The target was the Bacterial transcriptional activator domain-containing protein from Micropruina glycogenica.

Target sequence: MRWNPYLSSLYHSACALAEAEACYTGEVLEGEALQGEQFADQAALREECRAVHLVVLRRLVEGHAGAGNTDEALRHGLRLLRVDPYDEPTHLVLVGRLAAARRHGEALRHYRLYTARMRDLGIEPAGFPGPASPPSPS

Starting binder: MAEERFLRLLADVFREYGIQRRPNPRRVERRLRRLRRRKSPAAIYRALNYLAWAFRNGYSEDRARRVFRAWGFSDDDIDFLFALFRFFRRR

Modelled complex:
């Protein structure tokens, strides 16, 4: 995978951003009365933090899944799905990782959640990557 | 300021997925600013990341359009997202 110095800097900040996830829990805005421009500025900052957080989480999920680190991929993937419950790529990576690790009950339970999320959008879910070793959907 | 940083992040993400061409910054910024009036940076990042993922896995453009409509993007904004993605991909 091609490495980019800007993304490398974001990746090394991943641990700090995991602790800075508080930007999305409202620690910046929690307990404060916000008016006018202050509220708008903090909302813009929160959205920027959210975007960076999603980039970091996706990189962590992809890296750990590619290395076969199922628990780490699951941990970061579930955090990503709290922010973006409809992210199809993350759902499918987690289902596939769980199945590859022979954690079939967990894989099936997560696949059911994934299909529910896709159907909420009116989108046909991809097939389960099951033990029958079906080819990729394309 | 925040939009410029976000634009750089998007360009770097597309480079990671093998999309090499840098867009004309002024043209892209103007169109992106219009999209940003309706959608947060997180929503735009999600859409562009989805396109990169869908392309790598052979999913159709029609599937992506249905997803983006379900996410609340207008057809004009969807056309812009595809134009931006194609612009990056041609490198």
């Amino acid at each position: 995978m091609r490495w980019n110095p800007y993304l490398s800097s974001l990746y090394h900040s991943a641990c700090a951003l995991a602790e800075a996830e508080a930007c999305y829990t409202g620690e910046v805005l929690e307990g404060e009365a916000l008016q006018g421009e202050q509220f708008a500025d903090q909302a813009a900052l929160r959205e920027e933090c959210r975007a960076v957080h999603l980039v970091v989480l996706r990189r962590l999920v992809e890296g750990h899944a590619g290395a076969g680190n199922t628990d780490e991929a699951l941990r970061h993937g579930l955090r990503l799905l709290r922010v973006d419950p409809y992210d199809e790529p993350t759902h499918l990576v987690l289902v596939g990782r769980l199945a590859a690790a022979r954690r079939h009950g967990e894989a099936l339970r997560h696949y059911r959640l994934y299909t529910a999320r896709m159907r909420d959008l009116g989108i046909e879910p991809a097939g389960f990557p099951g033990p029958a070793s079906p080819p990729s959907p394309s | 300021m925040a939009e410029e940083r976000f634009l750089r992040l998007l360009a770097d993400v597309f480079r990671e997925y093998g999309i090499q061409r840098r867009p004309n910054p002024r043209r892209v910024e103007r169109r992106l600013r219009r999209l940003r009036r309706r959608k947060s940076p997180a929503a735009i990042y999600r859409a562009l990341n989805y396109l990169a993922w869908a392309f790598r896995n052979g999913y159709s453009e029609d599937r992506a359009r249905r997803v983006f409509r379900a996410w609340g993007f207008s057809d004009d904004d969807i056309d812009f997202l595809f134009a931006l993605f194609r612009f990056f991909r041609r490198r």

All structures and outcomes were computed rather than measured, with each effect inferred by comparing predicted interfaces.

## Step 1: R46F

R46F, in the binder's third helix, made binding less likely by the model. Arg46 had rested against target Asp84 and formed a salt bridge with it. Phenylalanine cannot pair with a carboxylate, which may explain why the variant could not be placed reliably. The starting design remained the incumbent.

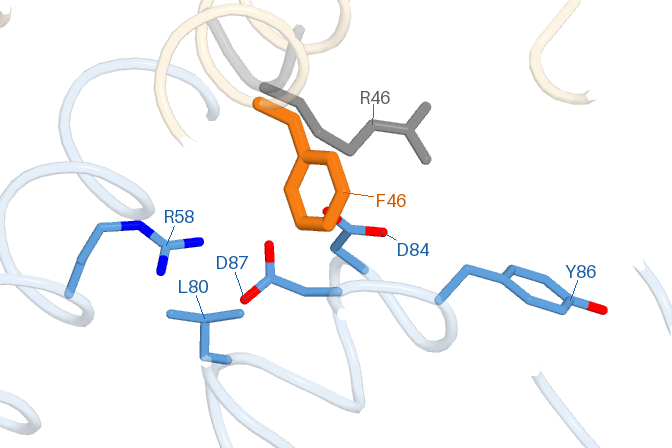
R46F overlaid on the earlier pose near target Asp84 and Tyr86, with the old side chain gray, the new one orange and target residues blue. Throughout, dashed lines are the polar contacts of just the one model drawn; the text goes by what most predictions agree on, which may be fewer bonds.

## Step 2: D12N

The first-helix swap D12N left the predicted chance of binding about the same. Asp12 had no consistent partner, and the neutral Asn12 only grazed target Tyr6 and Leu7. Binder Arg5 and Val13 gained packing with target Glu48 and Val55, respectively, but the swap was not kept.

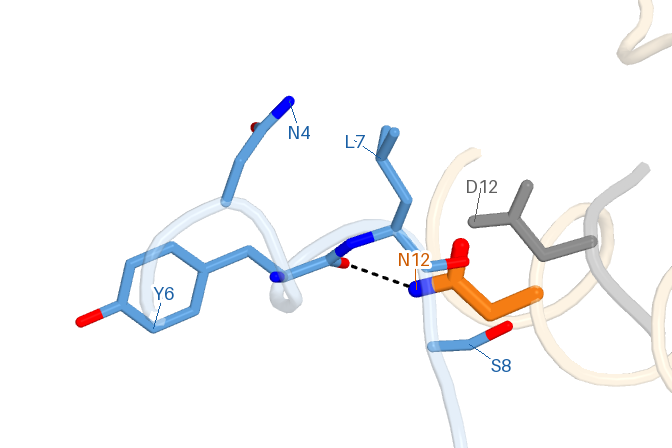
D12N with target Asn4, Tyr6, Leu7 and Ser8.

## Step 3: R46M

With R46M, the model judged the binder less likely to bind. Methionine is long and flexible like arginine, but cannot form the salt bridge to target Asp84, and no dependable pose emerged. Together with R46F, this suggested that the position needed charge as well as bulk.

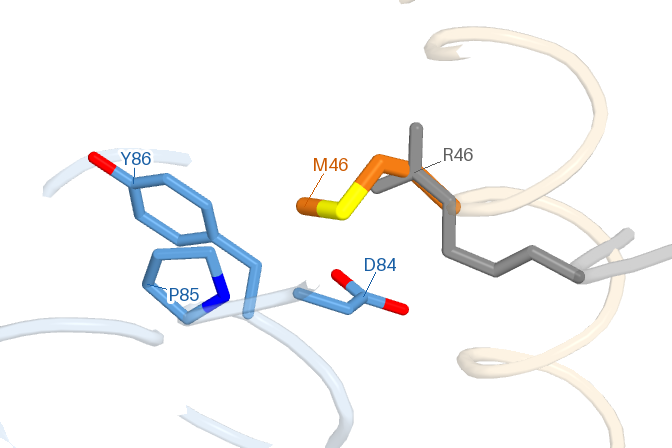
R46M overlaid on the earlier pose beside target Asp84, Pro85 and Tyr86.

## Step 4: Y50K

Y50K, in the third helix, lowered the modelled likelihood of binding. Tyr50 had hydrogen-bonded to target Glu88. Lysine could in principle pair with that acid, yet the variant's placement was uncertain. The rigid ring may have positioned the hydrogen bond in a way that a flexible chain could not.

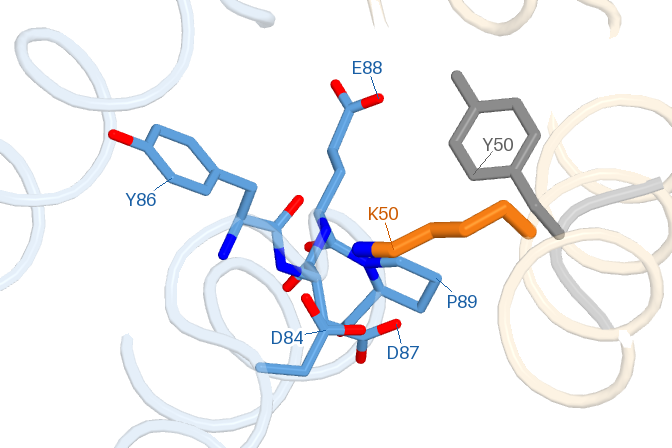
Y50K overlaid on the earlier pose near target Asp87, Glu88 and Pro89.

## Step 5: G58E

A binder carrying the loop swap G58E was about as likely to bind as the incumbent, by the model. Neither Gly58 nor Glu58 made lasting contact with the target. The pose moved and binder Tyr59 settled against target Ala126, without a net benefit, so glycine stayed.

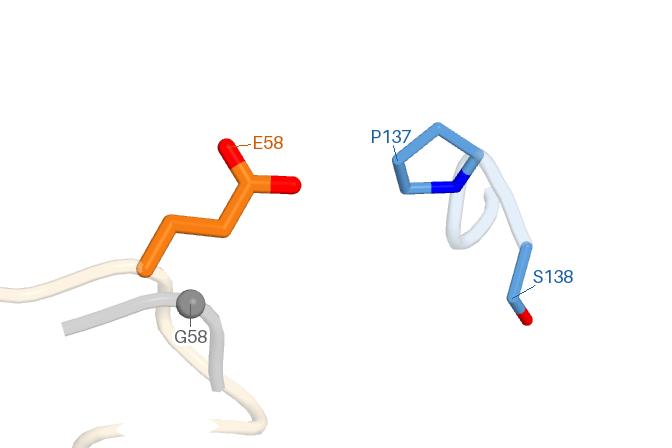
G58E with target Pro137 and Ser138.

## Step 6: R31I

R31I, in the second helix, made the design far more likely to bind by the model, and it became the incumbent. Neither Arg31 nor Ile31 consistently touched the target, so the contacts did not explain the gain. An effect on the binder's own fold was possible but not shown.

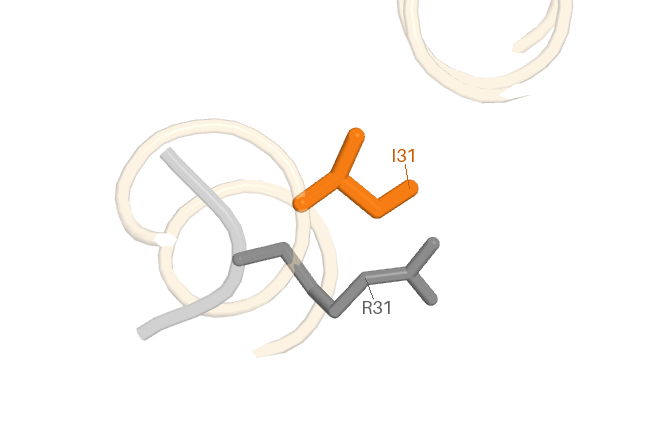
R31I, with no target residue close enough to be drawn.

## Step 7: P41Y

Binding became more likely in the model with P41Y, at the start of the third helix. Pro41 had lain against target Glu47, whereas Tyr41 covered both Glu47 and Glu48. The larger ring probably offered more surface to the carbon stems of these glutamates. Binder Trp71 also gained contact with target Leu121, while binder Tyr50 lost its packing with target Pro89. The swap joined R31I in the incumbent.

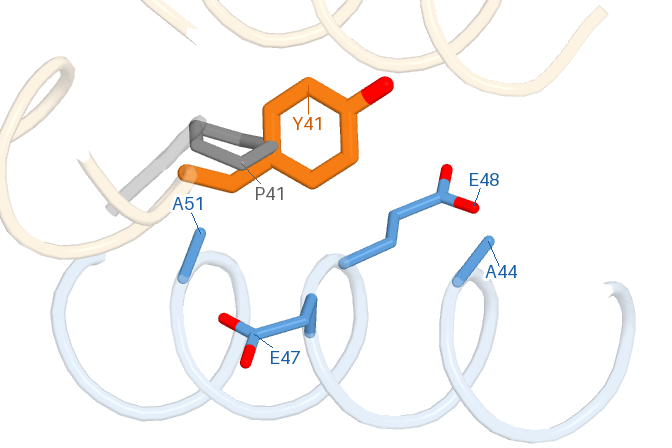
P41Y with target Ala44, Glu47, Glu48 and Ala51.

## Step 8: V13E

The model rated V13E, in the first helix, less likely to bind. Val13 had nestled against target Val55, with a backbone hydrogen bond to target Arg59. Glu13 formed a salt bridge with Arg59 but sat near the like charge of target Glu62. Binder Arg5 lost its salt bridge to Glu48, and binder Leu9 and Glu16 lost packing with Val52 and Arg59, respectively. The new ion pair apparently could not offset the repulsion and the poorer fit.

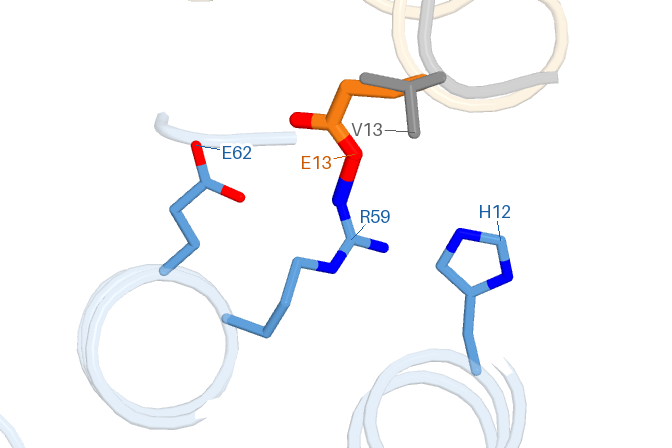
V13E near target His12, Arg59 and Glu62, with the old binder overlaid on the new pose.

## Step 9: D12S

D12S raised the predicted likelihood of binding and was carried forward. In the incumbent, Asp12 only brushed target Tyr6 and Arg59, whereas Ser12 sat against Tyr6 and hydrogen-bonded to Arg59. Asparagine had made little difference in an earlier background, so serine's small size and hydroxyl probably mattered more than the removal of charge.

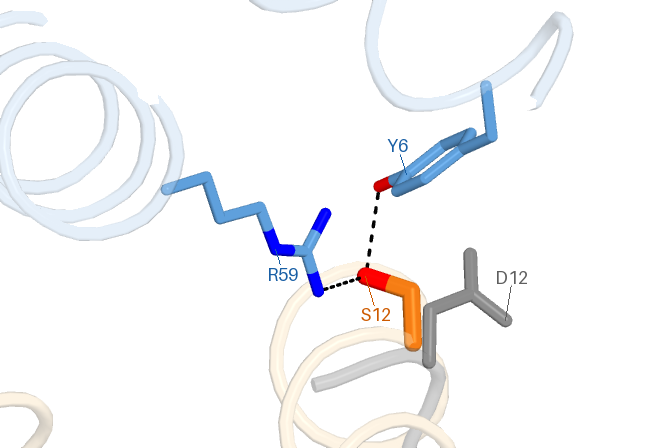
D12S with target Tyr6 and Arg59.

## Step 10: A2K

Near the binder's N-terminus, A2K left the design less likely to bind, by the model. Both Ala2 and Lys2 only skimmed target Glu48, and the added positive charge formed no salt bridge. Binder Tyr50 regained contact with target Pro89. These contacts did not account for the decline.

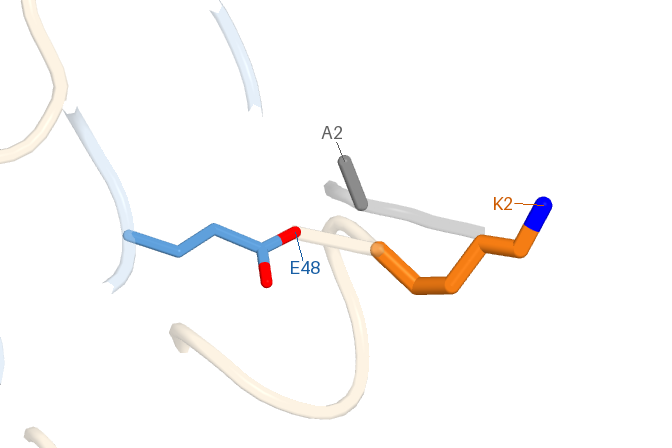
A2K with target Glu48.

## Step 11: R66Y

After R66Y, in the fourth helix, predicted binding was far less likely. Arg66 had made only glancing contact with target Ile123, yet the tyrosine variant had no reliable pose. So faint a contact did not explain the loss, although charge or flexibility may have mattered beside this target loop.

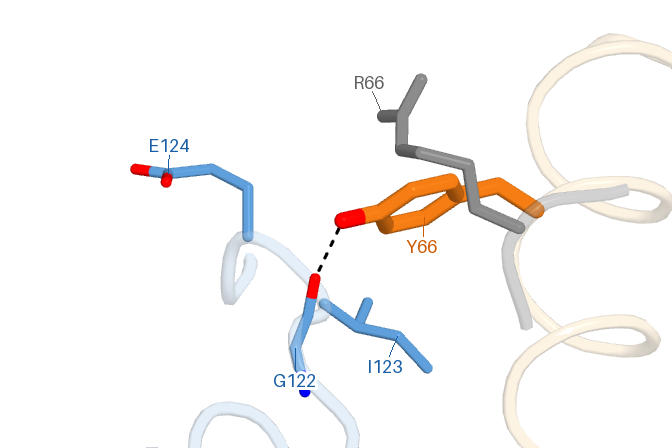
R66Y with target Gly122, Ile123 and Glu124.

## Step 12: R5N

R5N, in the first helix, reduced the chance of binding in the model. Arg5 had formed a salt bridge with target Glu48. Asn5 still touched that residue and hydrogen-bonded to it, but a short, neutral amide was apparently an incomplete substitute for the charged pair.

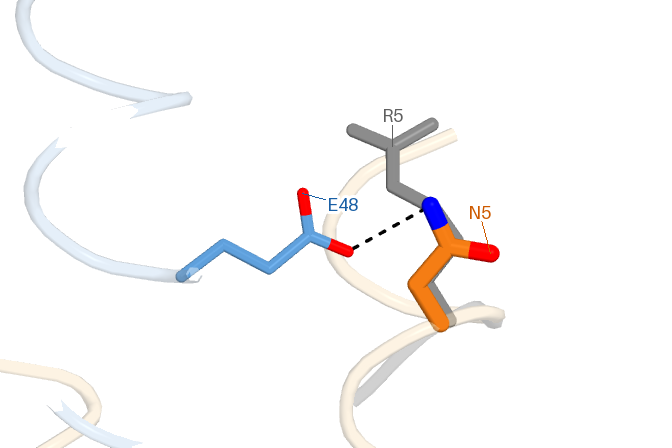
R5N with target Glu48.

## Step 13: Y59L

The loop swap Y59L gave a design far less likely to bind, by the model. Tyr59 had lightly touched target Ala126, and Leu59 had no regular partner. Binder Tyr17 gained a hydrogen bond to target Glu62, but binder Tyr45 lost both its hydrogen bond and its packing with target Arg58. The ring at position 59 may therefore have supported the interface indirectly.

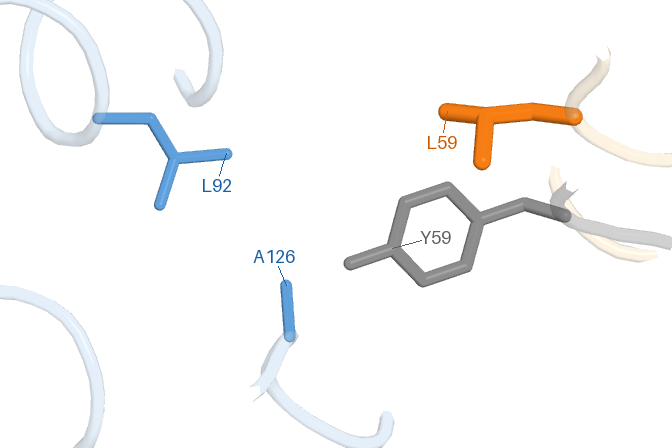
Y59L with target Leu92 and Ala126.

## Step 14: V13L

By the model, V13L made binding far less likely. Val13 had fitted against target Val55, whereas the longer Leu13 held no stable contact, and binder Tyr45 again lost its hold on target Arg58. Since glutamate had also fared worse here, the site seemed to need valine's compact shape, with hydrophobicity alone being insufficient.

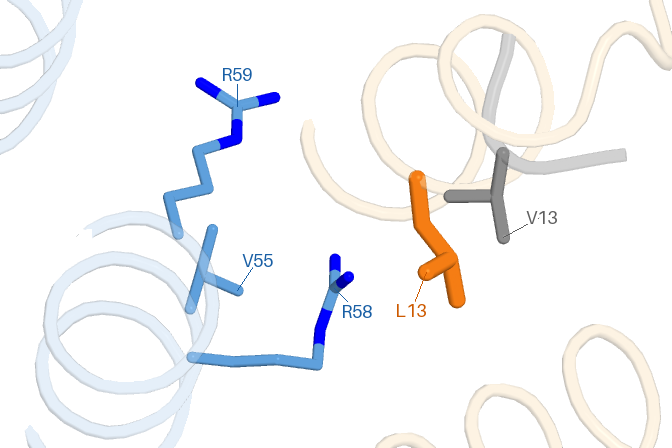
V13L with target Val55, Arg58 and Arg59.

## Step 15: A70L

The modelled chance of binding fell sharply with A70L, in the fourth helix. Ala70 had touched target Leu121, and Leu70 reached Ile123 as well. However, binder Tyr45 lost its packing with target Leu54 and Arg58, along with its hydrogen bond to Arg58. The added bulk may have wedged the partners apart, trading central contacts for a peripheral one.

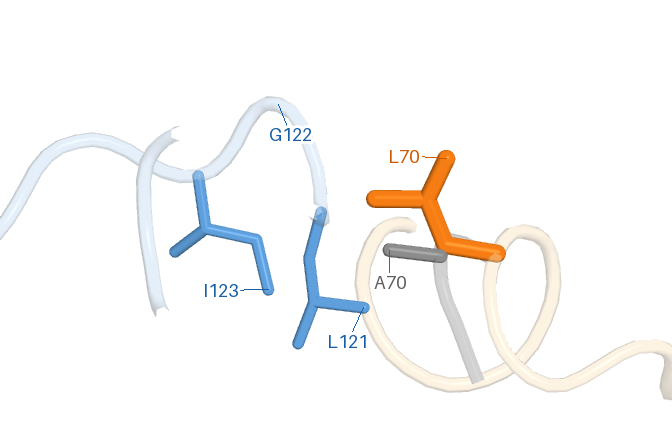
A70L with target Leu121, Gly122 and Ile123.

## Step 16: S40T

S40T, in the loop before the third helix, was less likely to bind according to the model. Ser40 had been in slight contact with target Glu47, and Thr40 pressed against it more fully. The contacts offered no explanation, though the extra methyl group may have suited the turn poorly.

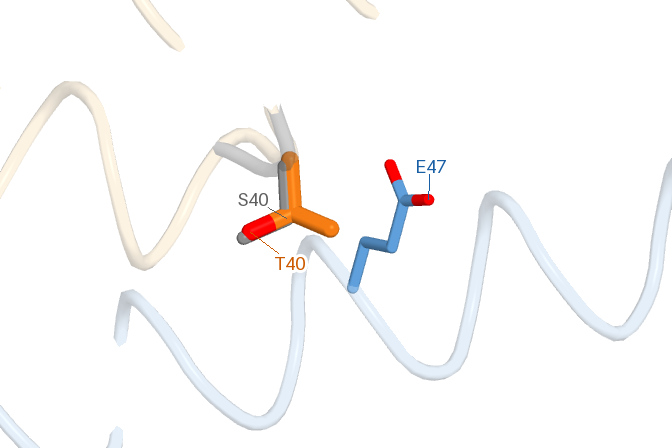
S40T with target Glu47.

## Step 17: N49E

With N49E, in the third helix, the model found binding far less likely. Asn49 had leaned on target Arg58, and Glu49 formed a salt bridge with it, but the pose changed. Binder Val13 gained contact with target Arg59, while binder Leu9 lost target Val55, and binder Tyr45 lost target Leu54 and its hydrogen bond to Arg58. The longer, charged side chain probably engaged Arg58 at the expense of the surrounding fit.

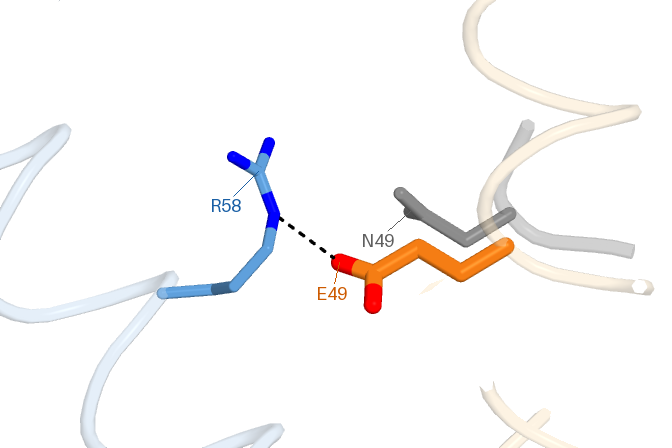
N49E with target Arg58.

## Step 18: E16D

Shortening a first-helix side chain with E16D made binding more likely by the model, and the variant became the incumbent. Glu16 had lain along target Arg59, whereas Asp16 formed salt bridges with both Arg58 and Arg59. Binder Asn49 gained a hydrogen bond to Arg58, and binder Tyr45 lost packing with it but kept its hydrogen bond. The charge was unchanged, so the benefit probably came from better placement of the carboxylate.

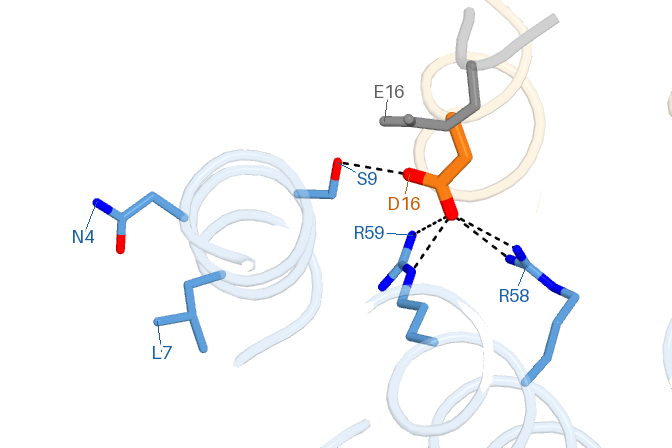
E16D with target Arg58 and Arg59, and nearby Asn4, Leu7 and Ser9.

## Step 19: W53L

W53L, in the third helix, left the binder far less likely to bind in the model. Trp53 had spanned target Glu88, Pro89 and Leu92, and with leucine no trustworthy pose was found. The smaller side chain presumably could not cover the same patch as the broad indole ring, so tryptophan was retained.

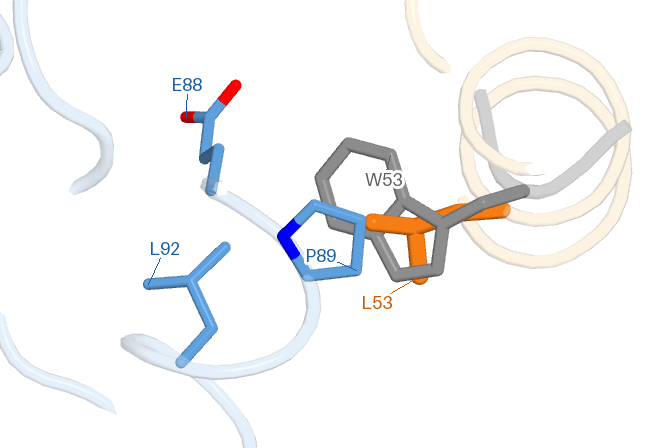
W53L with target Glu88, Pro89 and Leu92.

## The final design and the target's preferences

The best design combined R31I, P41Y, D12S and E16D. By the model, it was far more likely to bind than the starting binder, and its interface was predicted with confidence.

Final binder: MAEERFLRLLASVFRDYGIQRRPNPRRVERILRRLRRRKSYAAIYRALNYLAWAFRNGYSEDRARRVFRAWGFSDDDIDFLFALFRFFRRR

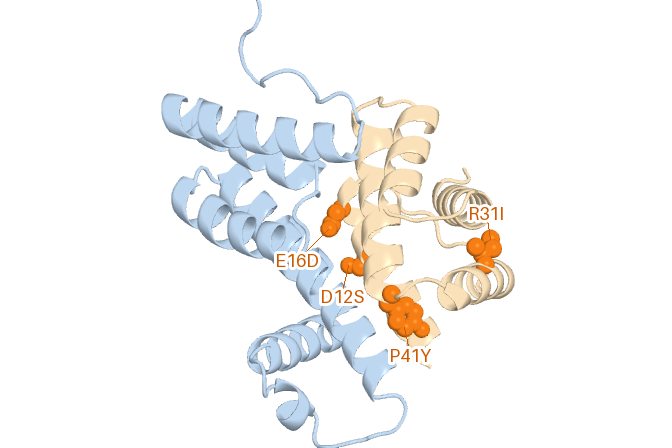
The final complex, with the target pale blue, the binder pale orange and the side chains that differ from the start as orange spheres.

The predictions favored aromatic side chains along the binder's third helix: Tyr41 over target Glu47 and Glu48, Tyr50 bonded to Glu88, and Trp53 across Glu88, Pro89 and Leu92. Binder Tyr45 was never swapped, but it lay against target Leu54 and Val55, and its hydrogen bond to Arg58 disappeared in several of the largest declines. Compact nonpolar residues suited binder position 13, against target Val55, and position 70, against target Leu121.

The model preferred binder arginines at positions 5 and 46, facing target Glu48 and Asp84. Around target Arg58 and Arg59, it preferred short polar residues, namely binder Ser12, Asp16 and Asn49. It also favored binder Ile31, Tyr59 and Arg66, for reasons their direct contacts did not reveal.

The predictions argued against neutralizing binder Arg5 or Arg46, replacing the rings at 50, 53 or 59 with aliphatic chains, and enlarging positions 2, 13, 40 or 70. They also disfavored glutamate at binder positions 13 and 49, where a new salt bridge came at the cost of existing packing.